# Reading a nanobody's interface with the ribonuclease VapC

We start with a 121-residue nanobody modelled against the ribonuclease VapC from Verrucomicrobiota.

Target: MILDTCALLWLPSGDPRLTPQARERLAAERTVSFCAISAFEIALKVRDRKLELPLPPARWVRAMVDHYGLTEIPLDAELCAAAAALPPYHRDPADRFIIAAAQRLRLPVVTVDQRFAAYGVELVH

Starting nanobody: QVQLVESGGGLVQAGGSLRLSCAASGFTGSIAIMAWYRQAPGKEREWVAAISLLFDSTRYADSVKGRFTISRDNAKNTVYLQMNSLKPEDTAVYYCNVQERPRNGRLGDYWGQGTQVTVSA

Structure prediction before any mutation:
Amino acid sequence: MILDTCALLWLPSGDPRLTPQARERLAAERTVSFCAISAFEIALKVRDRKLELPLPPARWVRAMVDHYGLTEIPLDAELCAAAAALPPYHRDPADRFIIAAAQRLRLPVVTVDQRFAAYGVELVH
Amino acid sequence: QVQLVESGGGLVQAGGSLRLSCAASGFTGSIAIMAWYRQAPGKEREWVAAISLLFDSTRYADSVKGRFTISRDNAKNTVYLQMNSLKPEDTAVYYCNVQERPRNGRLGDYWGQGTQVTVSA
């Protein structure tokens, strides 16, 4: 199961947008993953003062990985090319990487963004 | 065996105060988040407040900001909800929720049985 960037942010904060139903699905999983592009997106938002974190972005992500036992999905050339080639139903570059990763690994995505479903990705919310 | 025991509910007049407690025990892993939800008659359960133990931060629903305060006592694994300036619309069953960080790659998500809060006009 892959967390999108918002779900990754909601998990440690107790934000109710990560619903009890989504948490039950996460509790059933042996492996919870995130795409490396989410760390880049978080760091940009912190740099641009659109997001405030209790730690610098790199330390925050490491704390998340260590605390929750998360698996990082790396960006490789094939994934980047696949993300670029997606049909234009969703244009956010960061989300396109997450969609491409979910398609390659055949994993559901924890997201409230319904546009992910247009790519045949199972949504958990 | 995980146990969540809420207390502190009761009947209070509008403008009054109550303090809810939730004592948590029997966890095999570390607690990550402690939260309060509530459910009014005929309505869906709604989130009220949460405290993150990883980052030591608090969050509140807009409807309770400035009136309610969530806090914890680490020595007792207890979370509190101080409810001030209570209104009739705060009448609900209040539920404690505890989220345990993965011990074997699985999140724990636990609920208490609830405590009734009734606010009379």
């Amino acid at each position: 199961m892959i967390l999108d960037t918002c779900a990754l942010l909601w998990l440690p904060s107790g934000d109710p947008r990560l619903t009890p139903q989504a948490r039950e699905r996460l509790a059933a999983e042996r492996t919870v993953s995130f795409c490396a592009i989410s760390a880049f997106e978080i760091a940009l938002k912190v740099r641009d003062r659109k997001l405030e974190l209790p730690l610098p972005p790199a330390r925050w992500v490491r704390a998340m990985v260590d605390h929750y036992g998360l698996t990082e999905i790396p960006l490789d050339a094939e994934l980047c090319a696949a993300a670029a080639a997606l049909p234009p139903y969703h244009r956010d570059p960061a989300d396109r990487f997450i969609i491409a990763a979910a398609q390659r690994l055949r994993l559901p995505v924890v997201t409230v963004d319904q546009r992910f479903a247009a790519y045949g990705v199972e949504l958990v919310h | 065996q995980v146990q969540l025991v809420e207390s502190g509910g009761g009947l209070v007049q509008a403008g009054g105060s109550l303090r809810l407690s939730c004592a948590a025990s029997g966890f095999t892993g570390s607690i990550a988040i402690m939260a309060w939800y509530r459910q009014a008659p005929g309505k869906e359960r709604e989130w009220v407040a949460a405290i993150s133990l990883l980052f030591d931060s608090t969050r509140y629903a807009d409807s309770v900001k400035g009136r309610f305060t969530i806090s914890r006592d680490n020595a007792k694994n207890t979370v509190y909800l101080q409810m001030n300036s209570l209104k009739p619309e705060d009448t609900a069953v209040y539920y404690c929720n505890v989220q345990e960080r993965p011990r074997n790659g699985r999140l724990g998500d636990y609920w208490g049985q609830g405590t009734q809060v009734t606010v009379s006009a």

Numbering runs sequentially along each chain, without an antibody scheme. The nanobody's CDR2 lies across target residues Pro12 to Asp15, with its Phe55 reaching target Pro54 and Trp60. CDR3 spans target Arg23, His67 and Tyr68, while the framework rests on target Pro16 and Pro20.

Every structure and binding outcome here is a computational estimate, and nothing has been measured. Edits are always to the nanobody, and each candidate is built on the current lead, the best design so far.

## CDR3 and target Arg23

We begin with Q99E and D109N. Gln99 rests against target Arg23, and Asp109 forms a salt bridge with it. Here's what the pair does: it sharply lowers predicted affinity. Glu99 hydrogen-bonds to target Tyr68, Asn109 only grazes the target, and the binder's Asn97 loses its hydrogen bond to Arg23. Loosening the hold on that arginine may be the cost.

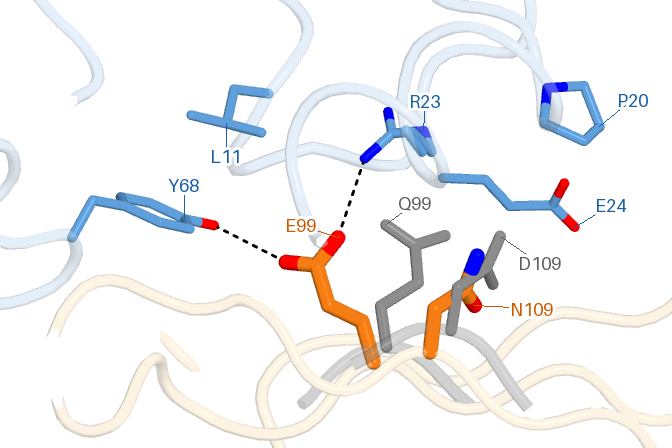
Q99E and D109N near target Arg23, Glu24 and Tyr68, with old side chains gray, new ones orange and target residues blue. Dashes in these pictures mark polar contacts in a single prediction; the text follows the consensus of the predictions, so the two can differ.

Next come Q99L and R101K, replacing that same glutamine and an arginine lying against target His67. Together they are expected to weaken the complex. Leu99 meets target Leu11 and Arg23, and Lys101 shifts to target Tyr68 and Gly69, while the binder's Leu54 and Pro102 let go of target His67 and Tyr68, respectively. Either edit could be responsible.

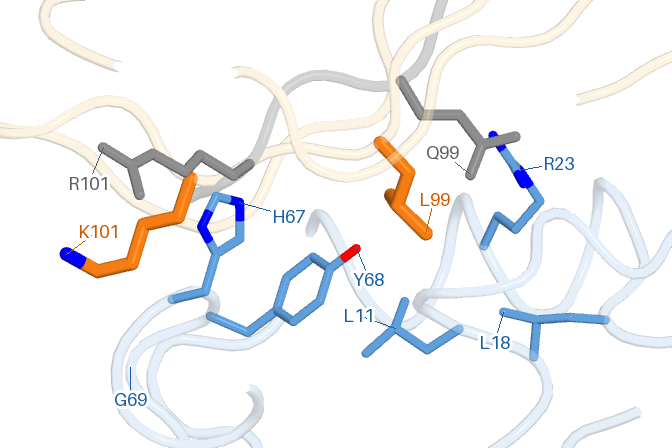
Q99L and R101K near target Leu11, Arg23, His67, Tyr68 and Gly69.

## Around the three loops

In CDR1 we try S30T and A32L. Ser30 has no lasting contact, and Ala32 just brushes target His67 and Tyr68. When introduced together, they improve predicted binding, and this becomes the current lead. Thr30 stays clear of the target, while Leu32 settles against Tyr68. A larger hydrophobic group on that ring is a plausible reason, though this candidate cannot separate the edits.

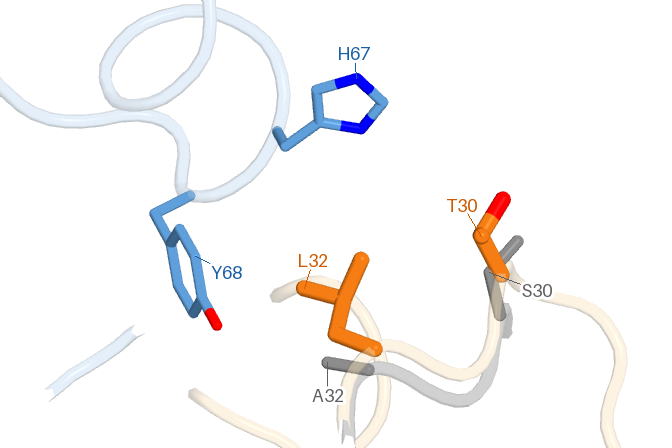
S30T and A32L, with target His67 and Tyr68.

Now S52R, in CDR2, where the serine hydrogen-bonds to the backbone of target Pro12. The computed verdict is strongly unfavorable. No reliable pose emerges, so we cannot assign new contacts. Arginine is probably too long for a spot where a small hydroxyl reaches the backbone.

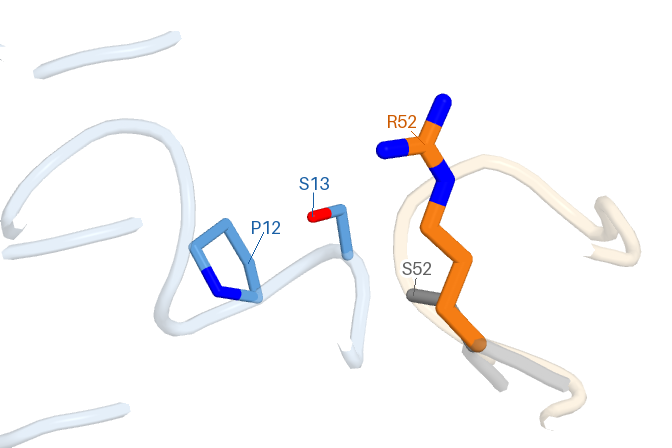
S52R near target Pro12 and Ser13, with the variant laid onto the earlier design's pose.

N104S changes a CDR3 asparagine with no consistent target contact. The variant shows essentially unchanged predicted binding, so we keep the current lead. Serine also stays off the target, although the binder's Arg106 now leans on target Arg30.

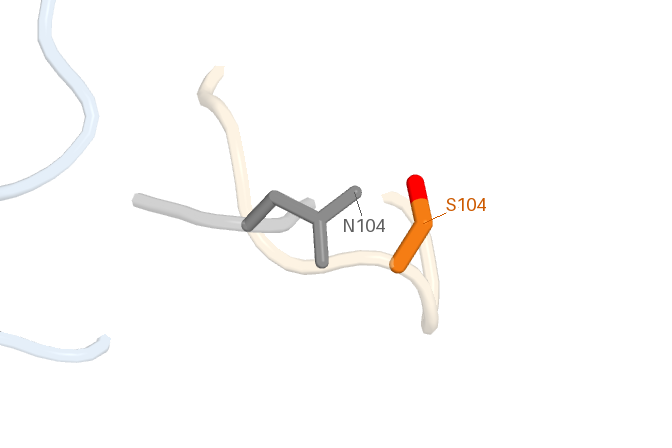
N104S, with the old binder laid onto the new pose and no target residue close enough to draw.

Back in CDR2, we take A50S and R59N. Ala50 sits against target Gly14, while Arg59 touches target Ser13 and forms a salt bridge with Asp15. Against the current lead, the computed outcome is strongly negative. Ser50 hydrogen-bonds to the backbone of target Ser13, but Asn59 holds nothing, and the binder's Ser52 loses its backbone bond. Losing both the charge pair and that bond likely outweighs the gain.

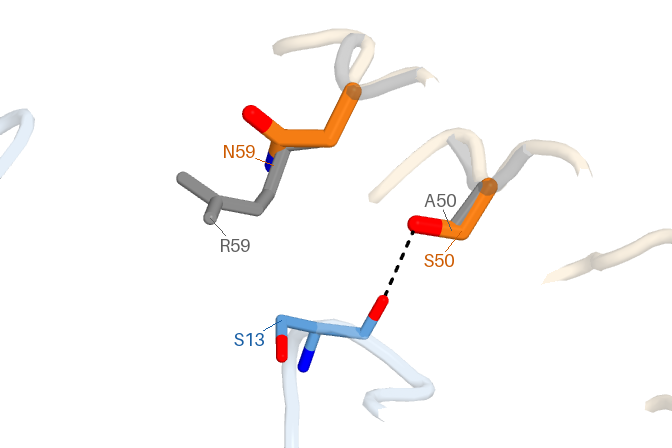
A50S and R59N with target Ser13, the old binder laid onto the new pose.

## Between target Arg23 and Tyr68

Consider Q99D and L107Y, where Gln99 contacts target Arg23 and Leu107 contacts target Tyr68. Here's what these edits do: they greatly reduce predicted affinity. Asp99 gains a salt bridge to Arg23, and Tyr107 spreads over target Leu11, Leu26, Ala27 and Tyr68. But the binder's Tyr37 and Asn97 lose their hydrogen bonds to Arg23, so the new contacts may come at the expense of better ones.

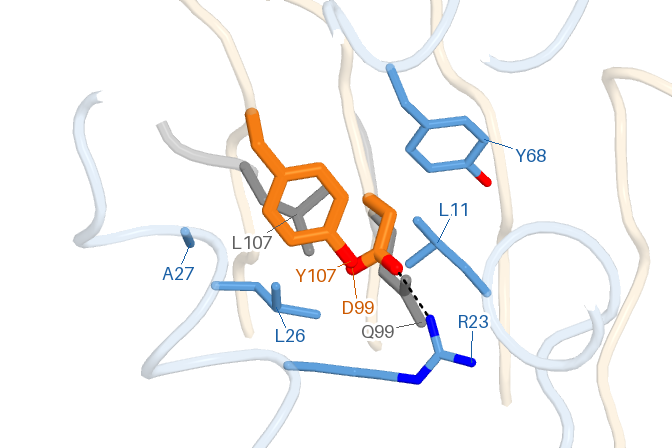
Q99D and L107Y among target Leu11, Arg23, Leu26, Ala27 and Tyr68.

The next candidate carries R101I and P102G. Arg101 hydrogen-bonds to the backbone of target Asp66, and Pro102 has no stable contact in the current lead. Note that the pair is expected to weaken the complex severely. The model finds no dependable pose. Isoleucine's side chain cannot make that bond, and glycine may loosen the loop, so either could contribute.

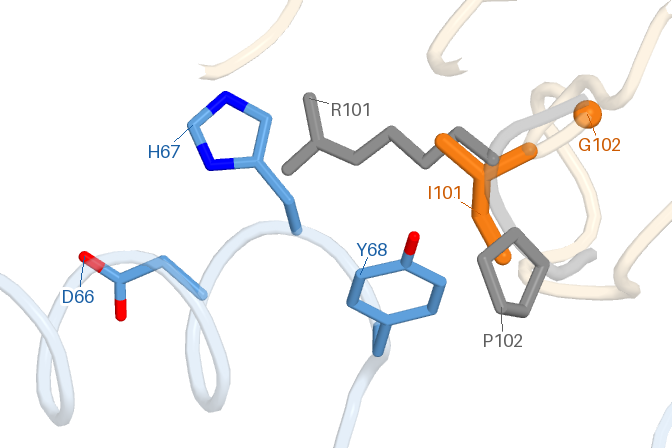
R101I and P102G, with target Asp66, His67 and Tyr68.

L32V shortens the CDR1 leucine resting on target Tyr68. When introduced, it impairs predicted binding. Valine still touches the ring, but presumably covers it less well. This supports the idea that leucine's reach mattered in the earlier gain.

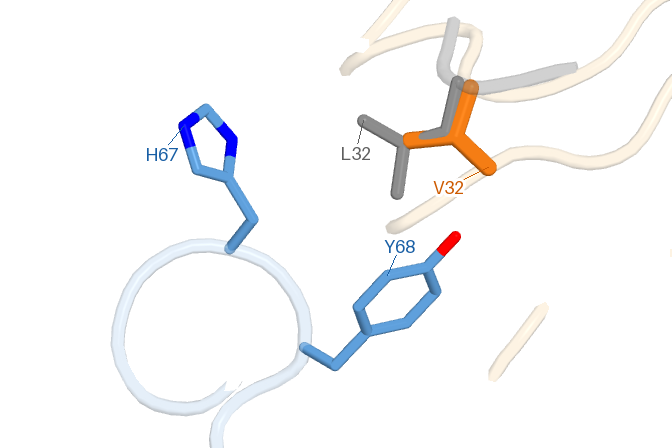
L32V beside target His67 and Tyr68.

We revisit Q99E, now with N104S, changing the glutamine on target Arg23 and the asparagine away from the interface. The predicted verdict is strongly unfavorable. Glu99 forms a salt bridge with Arg23, but the binder's Tyr37, Asn97 and Asp109 all lose their polar links to it. Since N104S alone is neutral and Ser104 again makes no steady contact, Q99E is the likely cause. A new salt bridge can cost more than it brings.

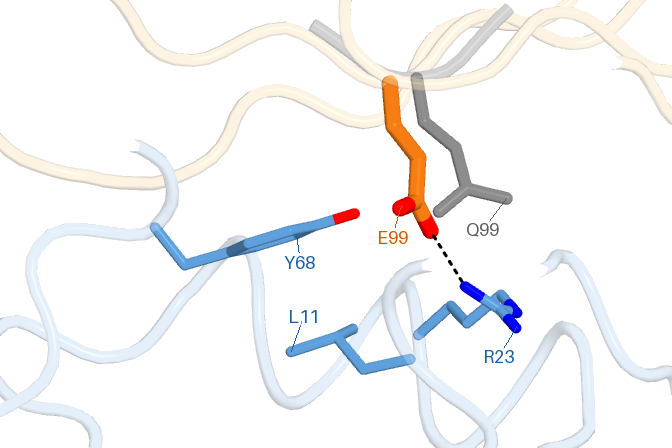
Q99E with target Leu11, Arg23 and Tyr68.

L107I swaps the leucine on target Tyr68 for its isomer. The variant shows poorer predicted binding. Ile107 keeps that contact, but the binder's Gln99 leaves target Arg23 for Tyr68. Branching closer to the backbone may disturb the neighboring side chains.

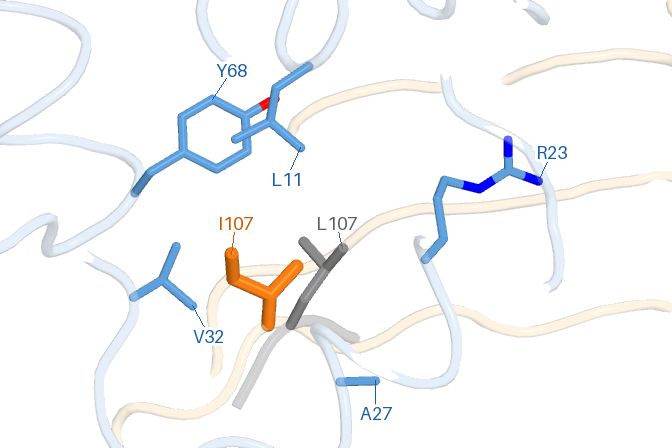
L107I near target Leu11, Arg23, Ala27 and Tyr68.

N104D puts a charge in place of the asparagine that lies off the target. Against the current lead, the computed outcome is about flat, and the edit is not kept. Aspartate finds no partner either, suggesting a tolerant position.

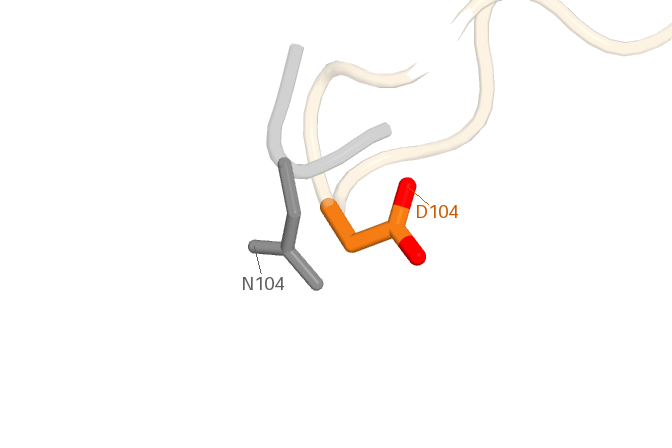
N104D, with no target residue near enough to draw.

## Position 33 and the CDR3 loop

Now we combine I33L and D109N. Ile33 lies on target Pro12 and Gly14, and Asp109 is paired with target Arg23. Here's what the combination does: it raises predicted affinity, giving us a new lead. Leu33 keeps the Gly14 contact, and Asn109 hydrogen-bonds to target Glu24. The binder's Leu32, Leu54 and Phe55 gain target His67, Tyr68 and Met64, respectively, though its Tyr37 and Asn97 lose their bonds to Arg23.

That broader packing may compensate, but neither edit is isolated. D109N also appears in our first candidate, so its company seems to matter.

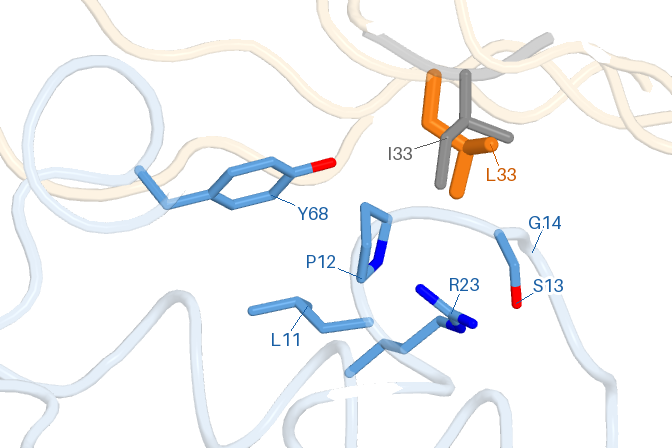
I33L near target Pro12, Gly14 and Arg23.

Next are L33G and G108N. Leu33 covers target Gly14, and Gly108 skims target Ala27. These edits are expected to weaken the complex greatly. No trustworthy pose results. Removing the leucine may leave a cavity, while replacing the glycine may strain CDR3.

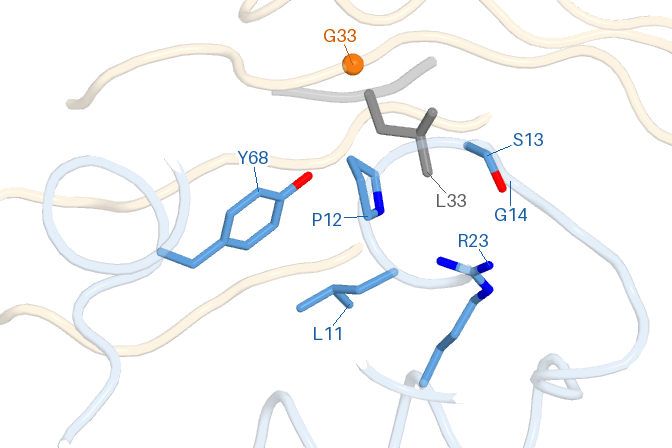
L33G near target Pro12, Ser13, Gly14 and Arg23.

L33I and R101Y replace the leucine on target Gly14 and the arginine that bonds to target Asp66's backbone and touches Tyr68 and Gly69. When introduced together, they severely impair predicted binding. Ile33 regains target Pro12, and Tyr101 lies along target His67 to Gly69 without the backbone bond. That missing bond is a suspect, but so is undoing I33L.

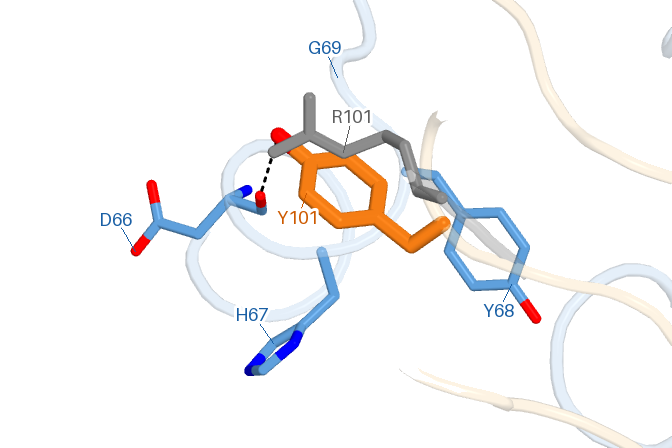
R101Y beside target Asp66, His67, Tyr68 and Gly69.

P102R replaces a proline with no steady hold on the target. Looking at this edit, the computed verdict is favorable, and it becomes the current lead. Arg102 only grazes target Ala27, and the binder's Arg101 loses its contact with target Gly69. These contacts don't explain the gain.

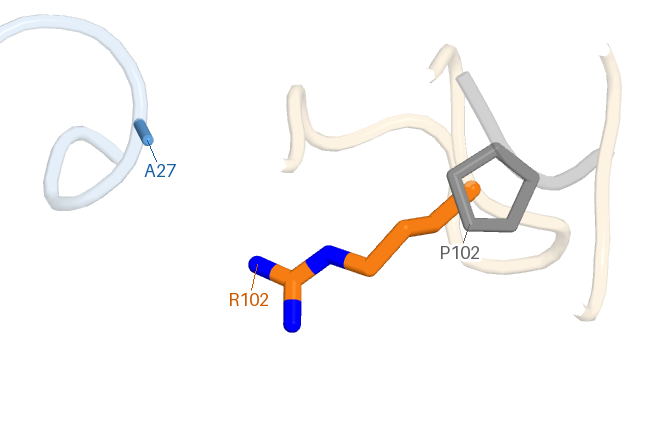
P102R near target Ala27.

L33F puts an aromatic ring where leucine meets target Gly14. The variant shows much poorer predicted binding. Phe33 keeps Gly14 and reaches target Arg23, while the binder's Gln99 loses both its hydrogen bond and its packing there. The ring probably crowds the glutamine out.

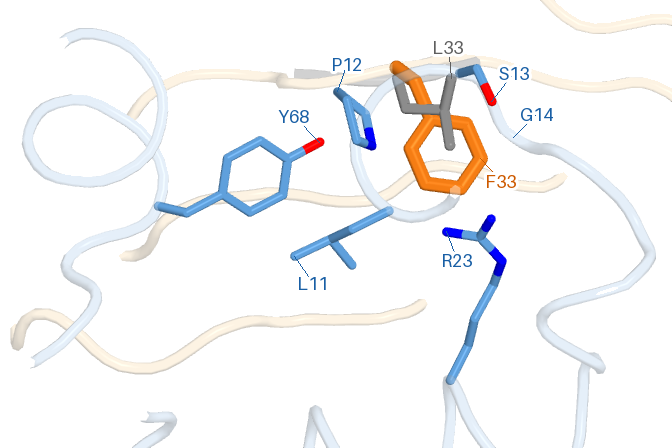
L33F near target Pro12, Gly14 and Arg23.

## The interface as a whole

The best design carries S30T, A32L, I33L, P102R and D109N. Its modelled interface is confident, and its predicted binding is far better than the starting design's.

Final nanobody: QVQLVESGGGLVQAGGSLRLSCAASGFTGTILLMAWYRQAPGKEREWVAAISLLFDSTRYADSVKGRFTISRDNAKNTVYLQMNSLKPEDTAVYYCNVQERRRNGRLGNYWGQGTQVTVSA

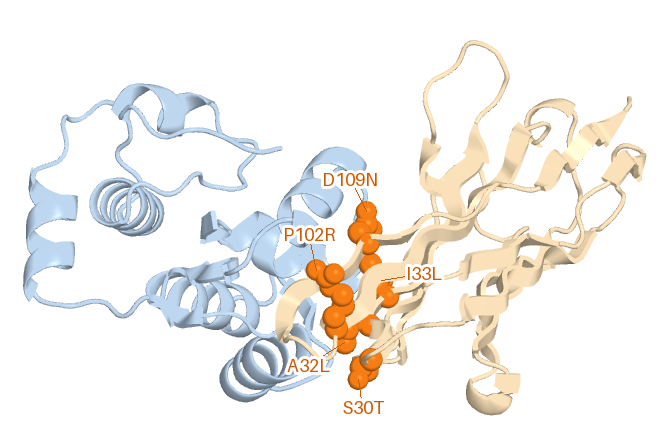
The final complex, target pale blue and binder pale orange, with side chains that differ from the start as orange spheres.

What does this target want? The predictions favor hydrophobic cover around target His67 and Tyr68, supplied by the binder's Leu32, Leu54 and Leu107, with Phe55 filling the neighboring patch by target Trp60 and Met64. At binder positions 32 and 107, leucine does better than the beta-branched alternatives tried. Position 33 appears to need a medium-sized aliphatic side chain over target Gly14.

Among polar contacts, the predictions favor a small Ser52 at the backbone of target Pro12 and a neutral Gln99 on target Arg23. They also support keeping Arg59 at target Asp15, Arg101 at the backbone of target Asp66 and His67, and Asn109 at target Glu24, though those positions change only in paired edits. Arginine is preferred to proline at binder position 102, and position 104 accepts the small polar residues tried.

The predictions argue against bulk at binder position 52, phenylalanine at 33, and an acid at 99, even when it makes a salt bridge. Here, a new contact has to be weighed against the ones it displaces.